# Shaping a nanobody interface on a sorting-domain protein

Target sequence: MNEDLQIKLIPNPNSGNFIFEINQANPKGSLYVYGVDGKLYYEQFVNQTQTRLDISLRNDLYLAVYKTHTEMQTTKLIIN

Starting nanobody (VHH): EVQLVESGGGLVQAGGSLRLSCVASGITISRAMHAWYRQPPGNERDWVATILEDDIVYADSVKGRFTVSRDNAKNTLYLQMNSLEPEDTATYYCWDFIYQIWGQGTLVTVSS

The target is a secretion system C-terminal sorting domain-containing protein from Brumimicrobium oceani. Residues are numbered sequentially along each chain, not by an antibody scheme. All structures and effects described here are computed, and none has been checked by experiment.

The site combines a target loop, Gly35 to Gly38, with strands carrying Tyr34, Leu61 to Val65, and Met72 to Ile78. The nanobody's framework residues Tyr37 and Trp47, together with Thr50 of CDR2, hydrogen-bond to the backbone of that loop, while its three CDRs reach across the strands.

Each variant carries substitutions in the nanobody and is compared with the template, meaning the best design so far. The starting nanobody is the first template.

## CDR2 and the neighbouring loops

The first variant is Leu52→Ile, in CDR2, where the leucine rests against target Leu61 and Lys76. The modelled interaction is essentially unchanged, and the template stays. Isoleucine meets the same two residues, so this spot seems to accept either shape of aliphatic side chain.

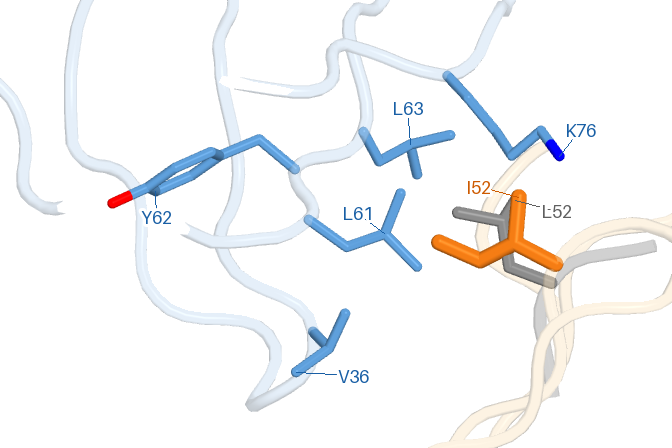
Leu52→Ile near target Leu61, Leu63 and Lys76, with the old side chain in gray, the new one in orange and target residues in blue. Only one of the repeated predictions is pictured each time, with dashes for its possible hydrogen bonds; only those that persist from model to model count as bonds in the text.

Asp54→Glu lengthens a CDR2 side chain that has no lasting contact with the target. The substitution is predicted to be harmless, though not useful enough to keep. Glutamate preserves the charge and likewise finds no steady partner.

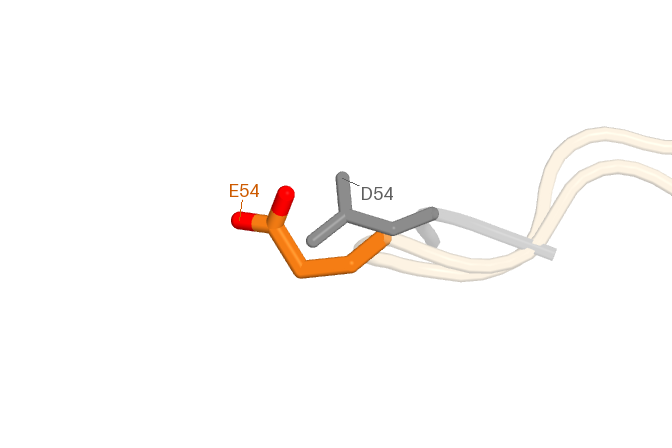
Asp54→Glu, with no target residue close enough to be drawn.

The next variant pairs Ala32→Gly, at a CDR1 position with no regular target contact, with Leu52→Ile beside target Leu61 and Lys76. Predicted binding stays level, and neither substitution is retained. Gly32 grazes target Thr74, Ile52 adds target Leu63, and the binder's Met33 reaches target Val36. Extra contacts evidently need not mean a better design.

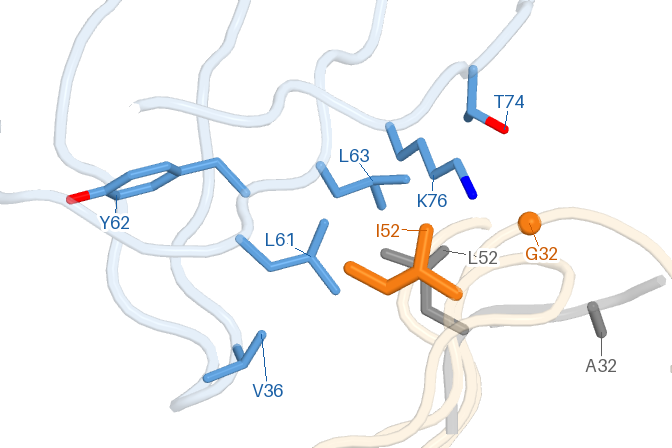
Ala32→Gly and Leu52→Ile, with target Val36, Leu61, Leu63, Thr74 and Lys76.

Asp55→Ile and Phe97→Val come together. In CDR2, Asp55 lies against target Leu61 and forms a salt bridge with target Lys76; in CDR3, Phe97 covers target Gly38 and Leu63. The pair makes little difference to the modelled interaction and is set aside. Ile55 touches Leu61 and Lys76, while Val97 meets target Tyr34. The binder's Asp54 takes over the salt bridge, which may offset the charge lost at 55.

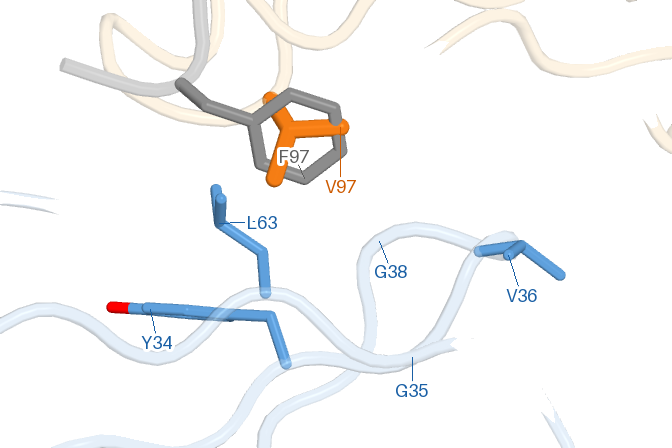
Phe97→Val, with target Tyr34, Gly35, Val36, Gly38 and Leu63.

Leu52→Ile, next to target Leu61 and Lys76, is now combined with Phe97→Asn, which removes the ring lying on target Gly38 and Leu63. The modelled interaction gets stronger, and this variant becomes the template. Both new residues touch target Leu63, the binder's Trp95 settles against target Gly38, and its Met33 reaches target Val36. Since Ile52 alone was neutral, the gain probably involves Asn97, whose smaller side chain may let its neighbours approach.

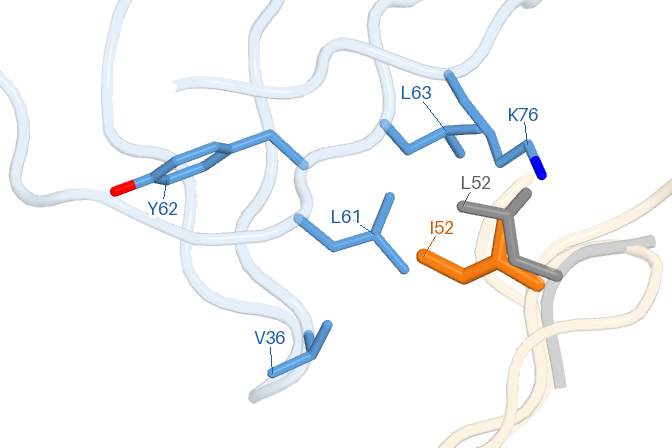
Leu52→Ile, with target Val36, Leu61, Tyr62, Leu63 and Lys76.

## Around target Val36 and Lys76

Met33→Gly and Thr50→Trp alter two residues that touch target Val36. Met33, in CDR1, also meets target Leu63, and Thr50 hydrogen-bonds to the Val36 backbone. The combination is predicted to be very harmful and is discarded. No reliable binding pose emerges. Glycine could leave a cavity, and tryptophan could crowd the loop while giving up the threonine hydroxyl, but the two effects cannot be separated.

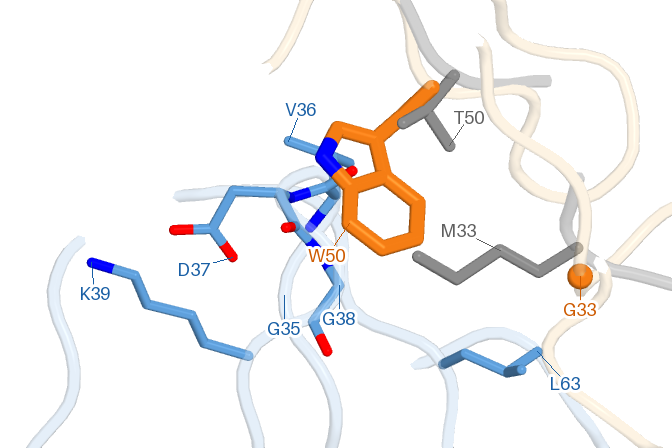
Met33→Gly and Thr50→Trp laid onto the template's pose, with the target's Gly35 to Lys39 stretch and Leu63.

Asp54→Glu returns on the current template, where the aspartate still lacks a steady partner. Binding is predicted to be about the same, so the template stands. The longer side chain again makes no persistent contact.

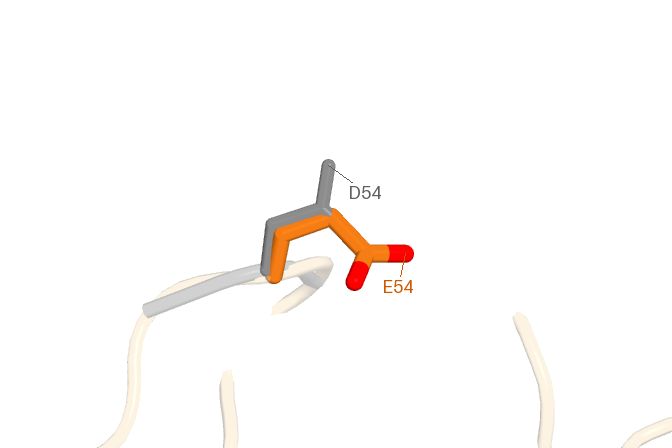
Asp54→Glu, with no target residue within drawing range.

Ala32→Gly is then joined to Asp54→Glu; neither old residue holds a contact with the target. Together they strengthen the modelled interaction, and both are carried forward. Glu54 remains unengaged, while Gly32 brushes target Leu63 and Thr74. The binder's Arg31 gains a hydrogen bond to the backbone of target Met72, its Met33 shifts from target Val36 to Gly35, and its Val57 also leaves Val36. Glycine may let CDR1 settle differently, but it brought no gain in its earlier pairing, so any benefit seems to depend on context.

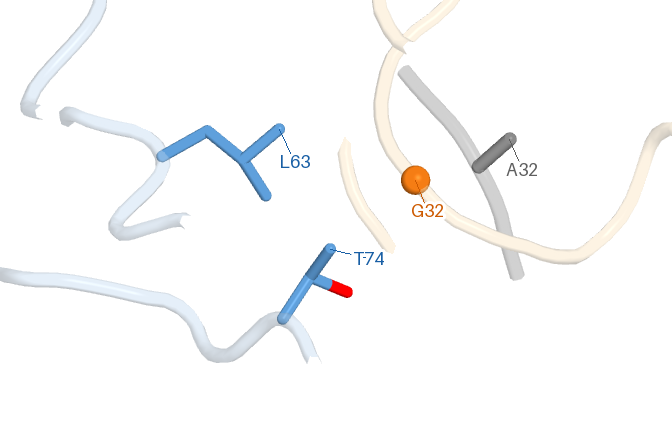
Ala32→Gly, with target Leu63 and Thr74.

Asp55→Pro replaces the residue that leans on target Leu61 and Lys76 and pairs with the lysine's charge. The modelled interaction gets much weaker, and the variant is dropped. It has no dependable pose. Losing the charge may not be the whole explanation, because isoleucine was tolerated here in an earlier pair. Proline also restricts the backbone and may distort the CDR2 turn.

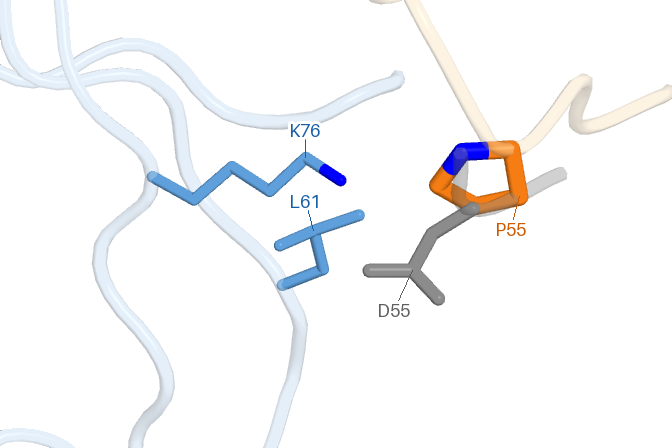
Asp55→Pro, with target Leu61 and Lys76.

Asp55→Glu acts on the same contacts with target Leu61 and Lys76. This substitution is predicted to be helpful and enters the template. Glutamate keeps both the packing and the salt bridge. Nearby, the binder's Ile52 gains target Tyr62 and its Glu53 hydrogen-bonds to the Lys76 backbone, although its Trp47 loses touch with target Asp37. The extra methylene plausibly lets the charges pair while CDR2 sits more comfortably against the strands.

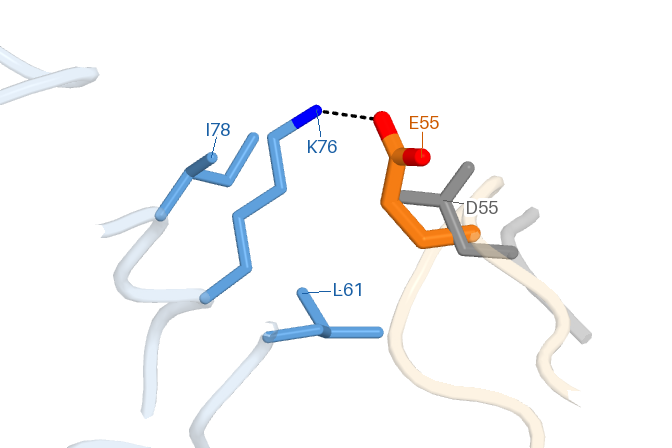
Asp55→Glu, with target Leu61, Lys76 and Ile78.

## The target's Met72 strand and Gly35 loop

Arg31→Phe changes a CDR1 residue that, in the current template, hydrogen-bonds to target Gln73. The modelled interaction strengthens, making this variant the template. The phenyl ring lies across target Met72, Gln73 and Thr74. A broad, rigid face probably suits this stretch of strand better than a flexible, charged side chain held by an exposed hydrogen bond.

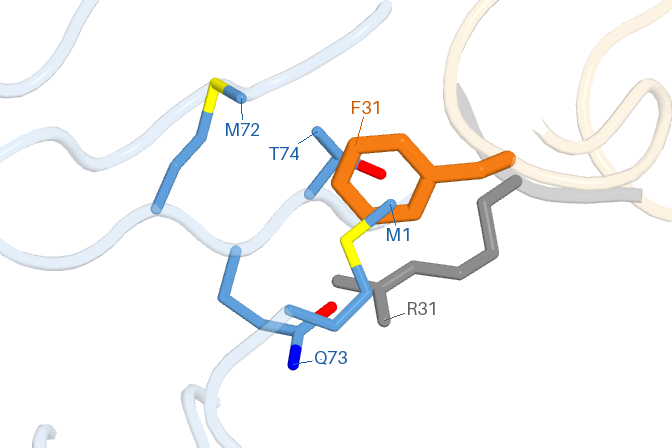
Arg31→Phe, with target Met72, Gln73 and Thr74.

Thr50→Ile tests the residue that both packs against target Val36 and hydrogen-bonds to its backbone. Predicted binding falls sharply, and threonine stays. The variant cannot be placed on the target with confidence. Isoleucine keeps the branched shape but is larger and has no hydroxyl, suggesting that this position needs the hydrogen bond, the small size, or both.

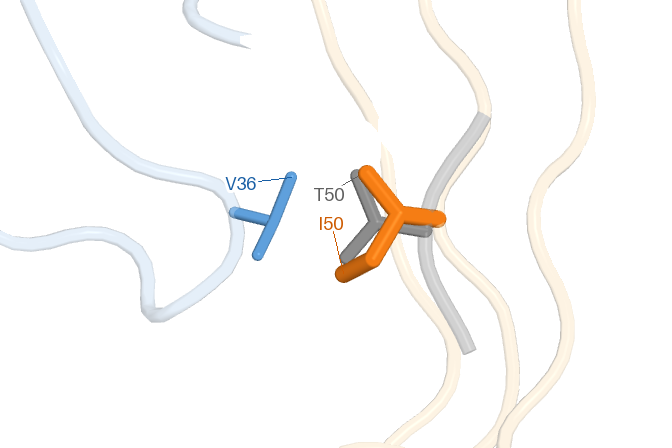
Thr50→Ile, with target Val36.

Asn97→Phe restores the original CDR3 residue in place of an asparagine that now rests on target Tyr34. The reversal is predicted to be strongly harmful and is rejected. The ring returns to target Gly38 and Leu63, and a few contacts appear elsewhere. However, the binder's Phe31 loses target Thr74, Met33 loses target Gly35, and Ile52 loses target Tyr62. Bulk at 97 appears to disturb the fit of the other two CDRs, and this single substitution supports a real role for asparagine.

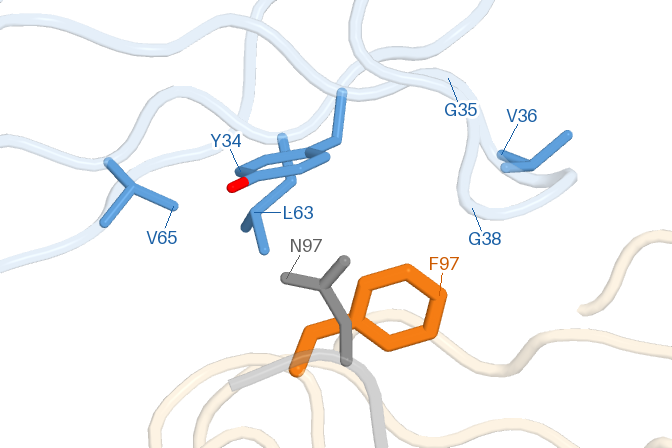
Asn97→Phe, with target Tyr34, Gly38, Leu63 and Val65.

Phe31→Ser exchanges the ring spanning target Met72, Gln73 and Thr74 for a small polar group. The modelled interaction gets weaker, so phenylalanine remains. Serine makes no lasting contact, presumably because it is too short to cover the strand.

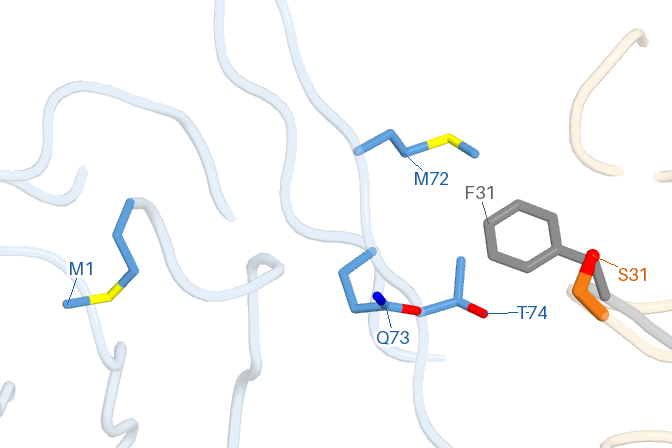
Phe31→Ser, with target Met72, Gln73 and Thr74.

## The Leu61 edge and the flanking strands

Val57→Asn alters a CDR2 residue that now packs against target Leu61. A large loss of binding is predicted, and the template is unchanged. Asn57 touches target Val36 instead, and the binder's Glu54 loses a salt bridge that it makes with target Lys76 in the template. A polar amide is probably a poor partner for leucine, and its relocation may unsettle the rest of CDR2.

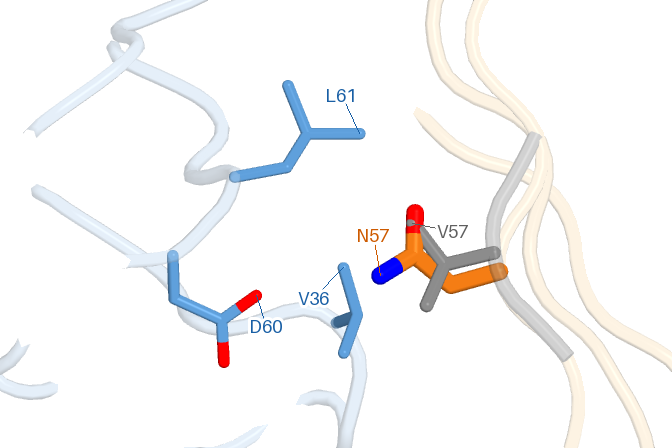
Val57→Asn, with target Val36, Asp60 and Leu61.

Gly32→Phe and Val57→Ile enlarge two residues: the glycine that skims target Leu63 and Thr74, and the valine on target Leu61. The modelled interaction becomes far weaker, and neither is kept. No convincing pose is found. A ring at 32 could well collide with the strands, but the contribution of the milder change at 57 is unknown.

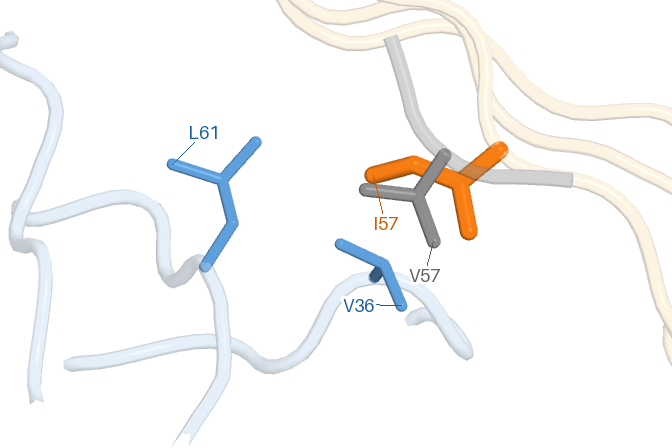
Val57→Ile, with target Val36 and Leu61.

Phe31→Val is paired with Ile98→Phe. Phe31 covers target Met72 to Thr74, while Ile98, in CDR3, sits against target Val65 and Met72. This variant is predicted to be very harmful and is not adopted. Val31 only grazes Thr74, and Phe98 keeps Met72 but loses Val65. Both positions give up packing, so either could contribute to the decline.

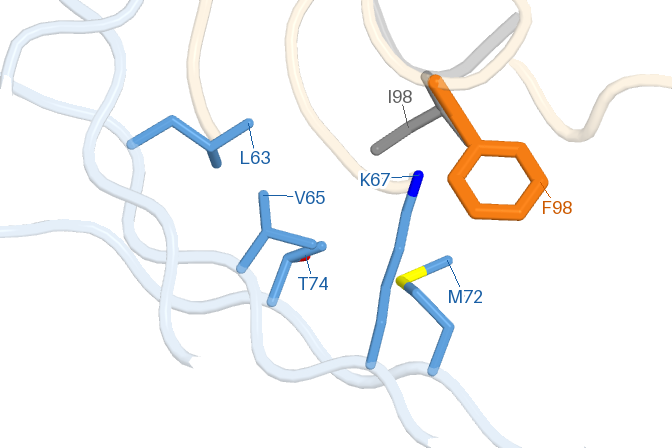
Ile98→Phe, with target Leu63, Val65, Met72 and Thr74.

Met33→Val shortens the side chain lying on target Gly35 and Leu63, while Asn97→Gln lengthens the one on target Tyr34. The modelled interaction weakens greatly, leaving the template in place. The complex has no trustworthy pose. Valine may lack methionine's reach, and glutamine may fit poorly near the loop, but neither is tested alone.

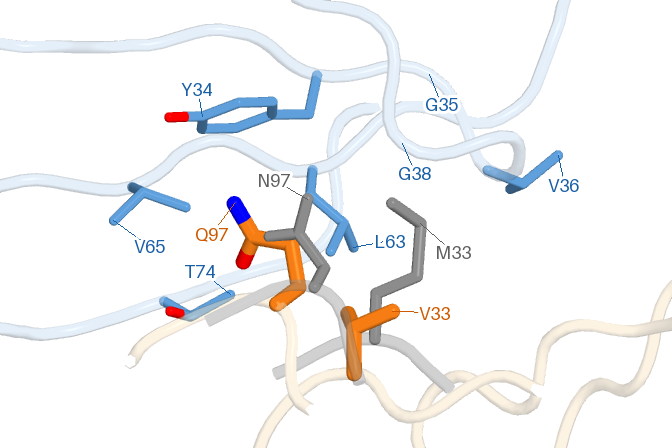
Met33→Val and Asn97→Gln, with target Tyr34, Gly35, Gly38 and Leu63.

Phe31→Leu and Val57→Thr change the ring on target Met72 to Thr74 and the valine on target Leu61. Binding is predicted to be much weaker, and the pair is discarded. Leu31 holds no steady contact, and Thr57 moves to target Val36, as asparagine did. Both changes echo earlier single substitutions, suggesting that leucine cannot stand in for the ring and that a polar group suits 57 poorly, though their shares of the loss are unresolved.

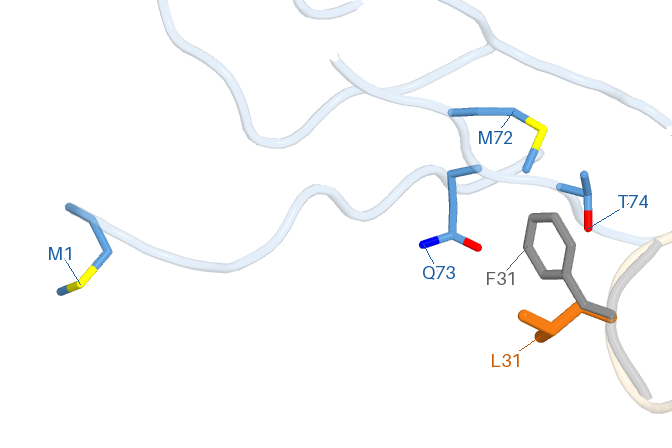
Phe31→Leu, with target Met72, Gln73 and Thr74.

## The complete interface

The best design is the template established by Arg31→Phe, which also carries Ala32→Gly, Leu52→Ile, Asp54→Glu, Asp55→Glu and Phe97→Asn. It is predicted to bind far better than the starting nanobody, and its interface is modelled with confidence.

Final sequence: EVQLVESGGGLVQAGGSLRLSCVASGITISFGMHAWYRQPPGNERDWVATIIEEEIVYADSVKGRFTVSRDNAKNTLYLQMNSLEPEDTATYYCWDNIYQIWGQGTLVTVSS

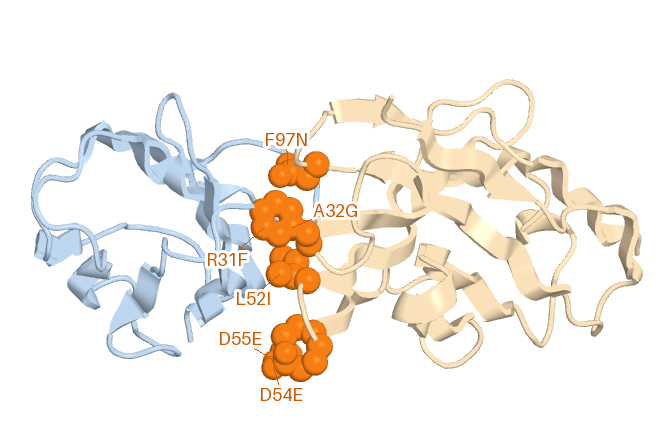
The whole final complex, with the target in pale blue, the binder in pale orange and side chains that differ from the start as orange spheres.

At the target's Val36–Asp37 loop, the predictions favor backbone hydrogen bonds from the binder's Thr50, Tyr37 and Trp47. Position 50 appears to need a small side chain with a hydroxyl; the two framework residues were never varied. Beside the loop, compact Asn97 meets target Tyr34 and seems to leave room for Trp95 on target Gly38.

Across the strands, the predictions favor nonpolar packing: an aromatic ring at binder position 31 over target Met72 to Thr74, valine at 57 on target Leu61, and isoleucine or leucine at 52. Met33 on target Gly35 and Leu63, Ile98 on target Val65 and Met72, and a small residue at 32 also look worth keeping, although that evidence comes from paired substitutions. Target Lys76 is best served by an acidic CDR2, with glutamate preferred to aspartate at 55 and Glu53 and Glu54 alongside.

The choices to avoid, on these predictions, are a larger hydrophobic residue at 50, proline at 55, a polar residue at 57, a small residue at 31 and phenylalanine at 97.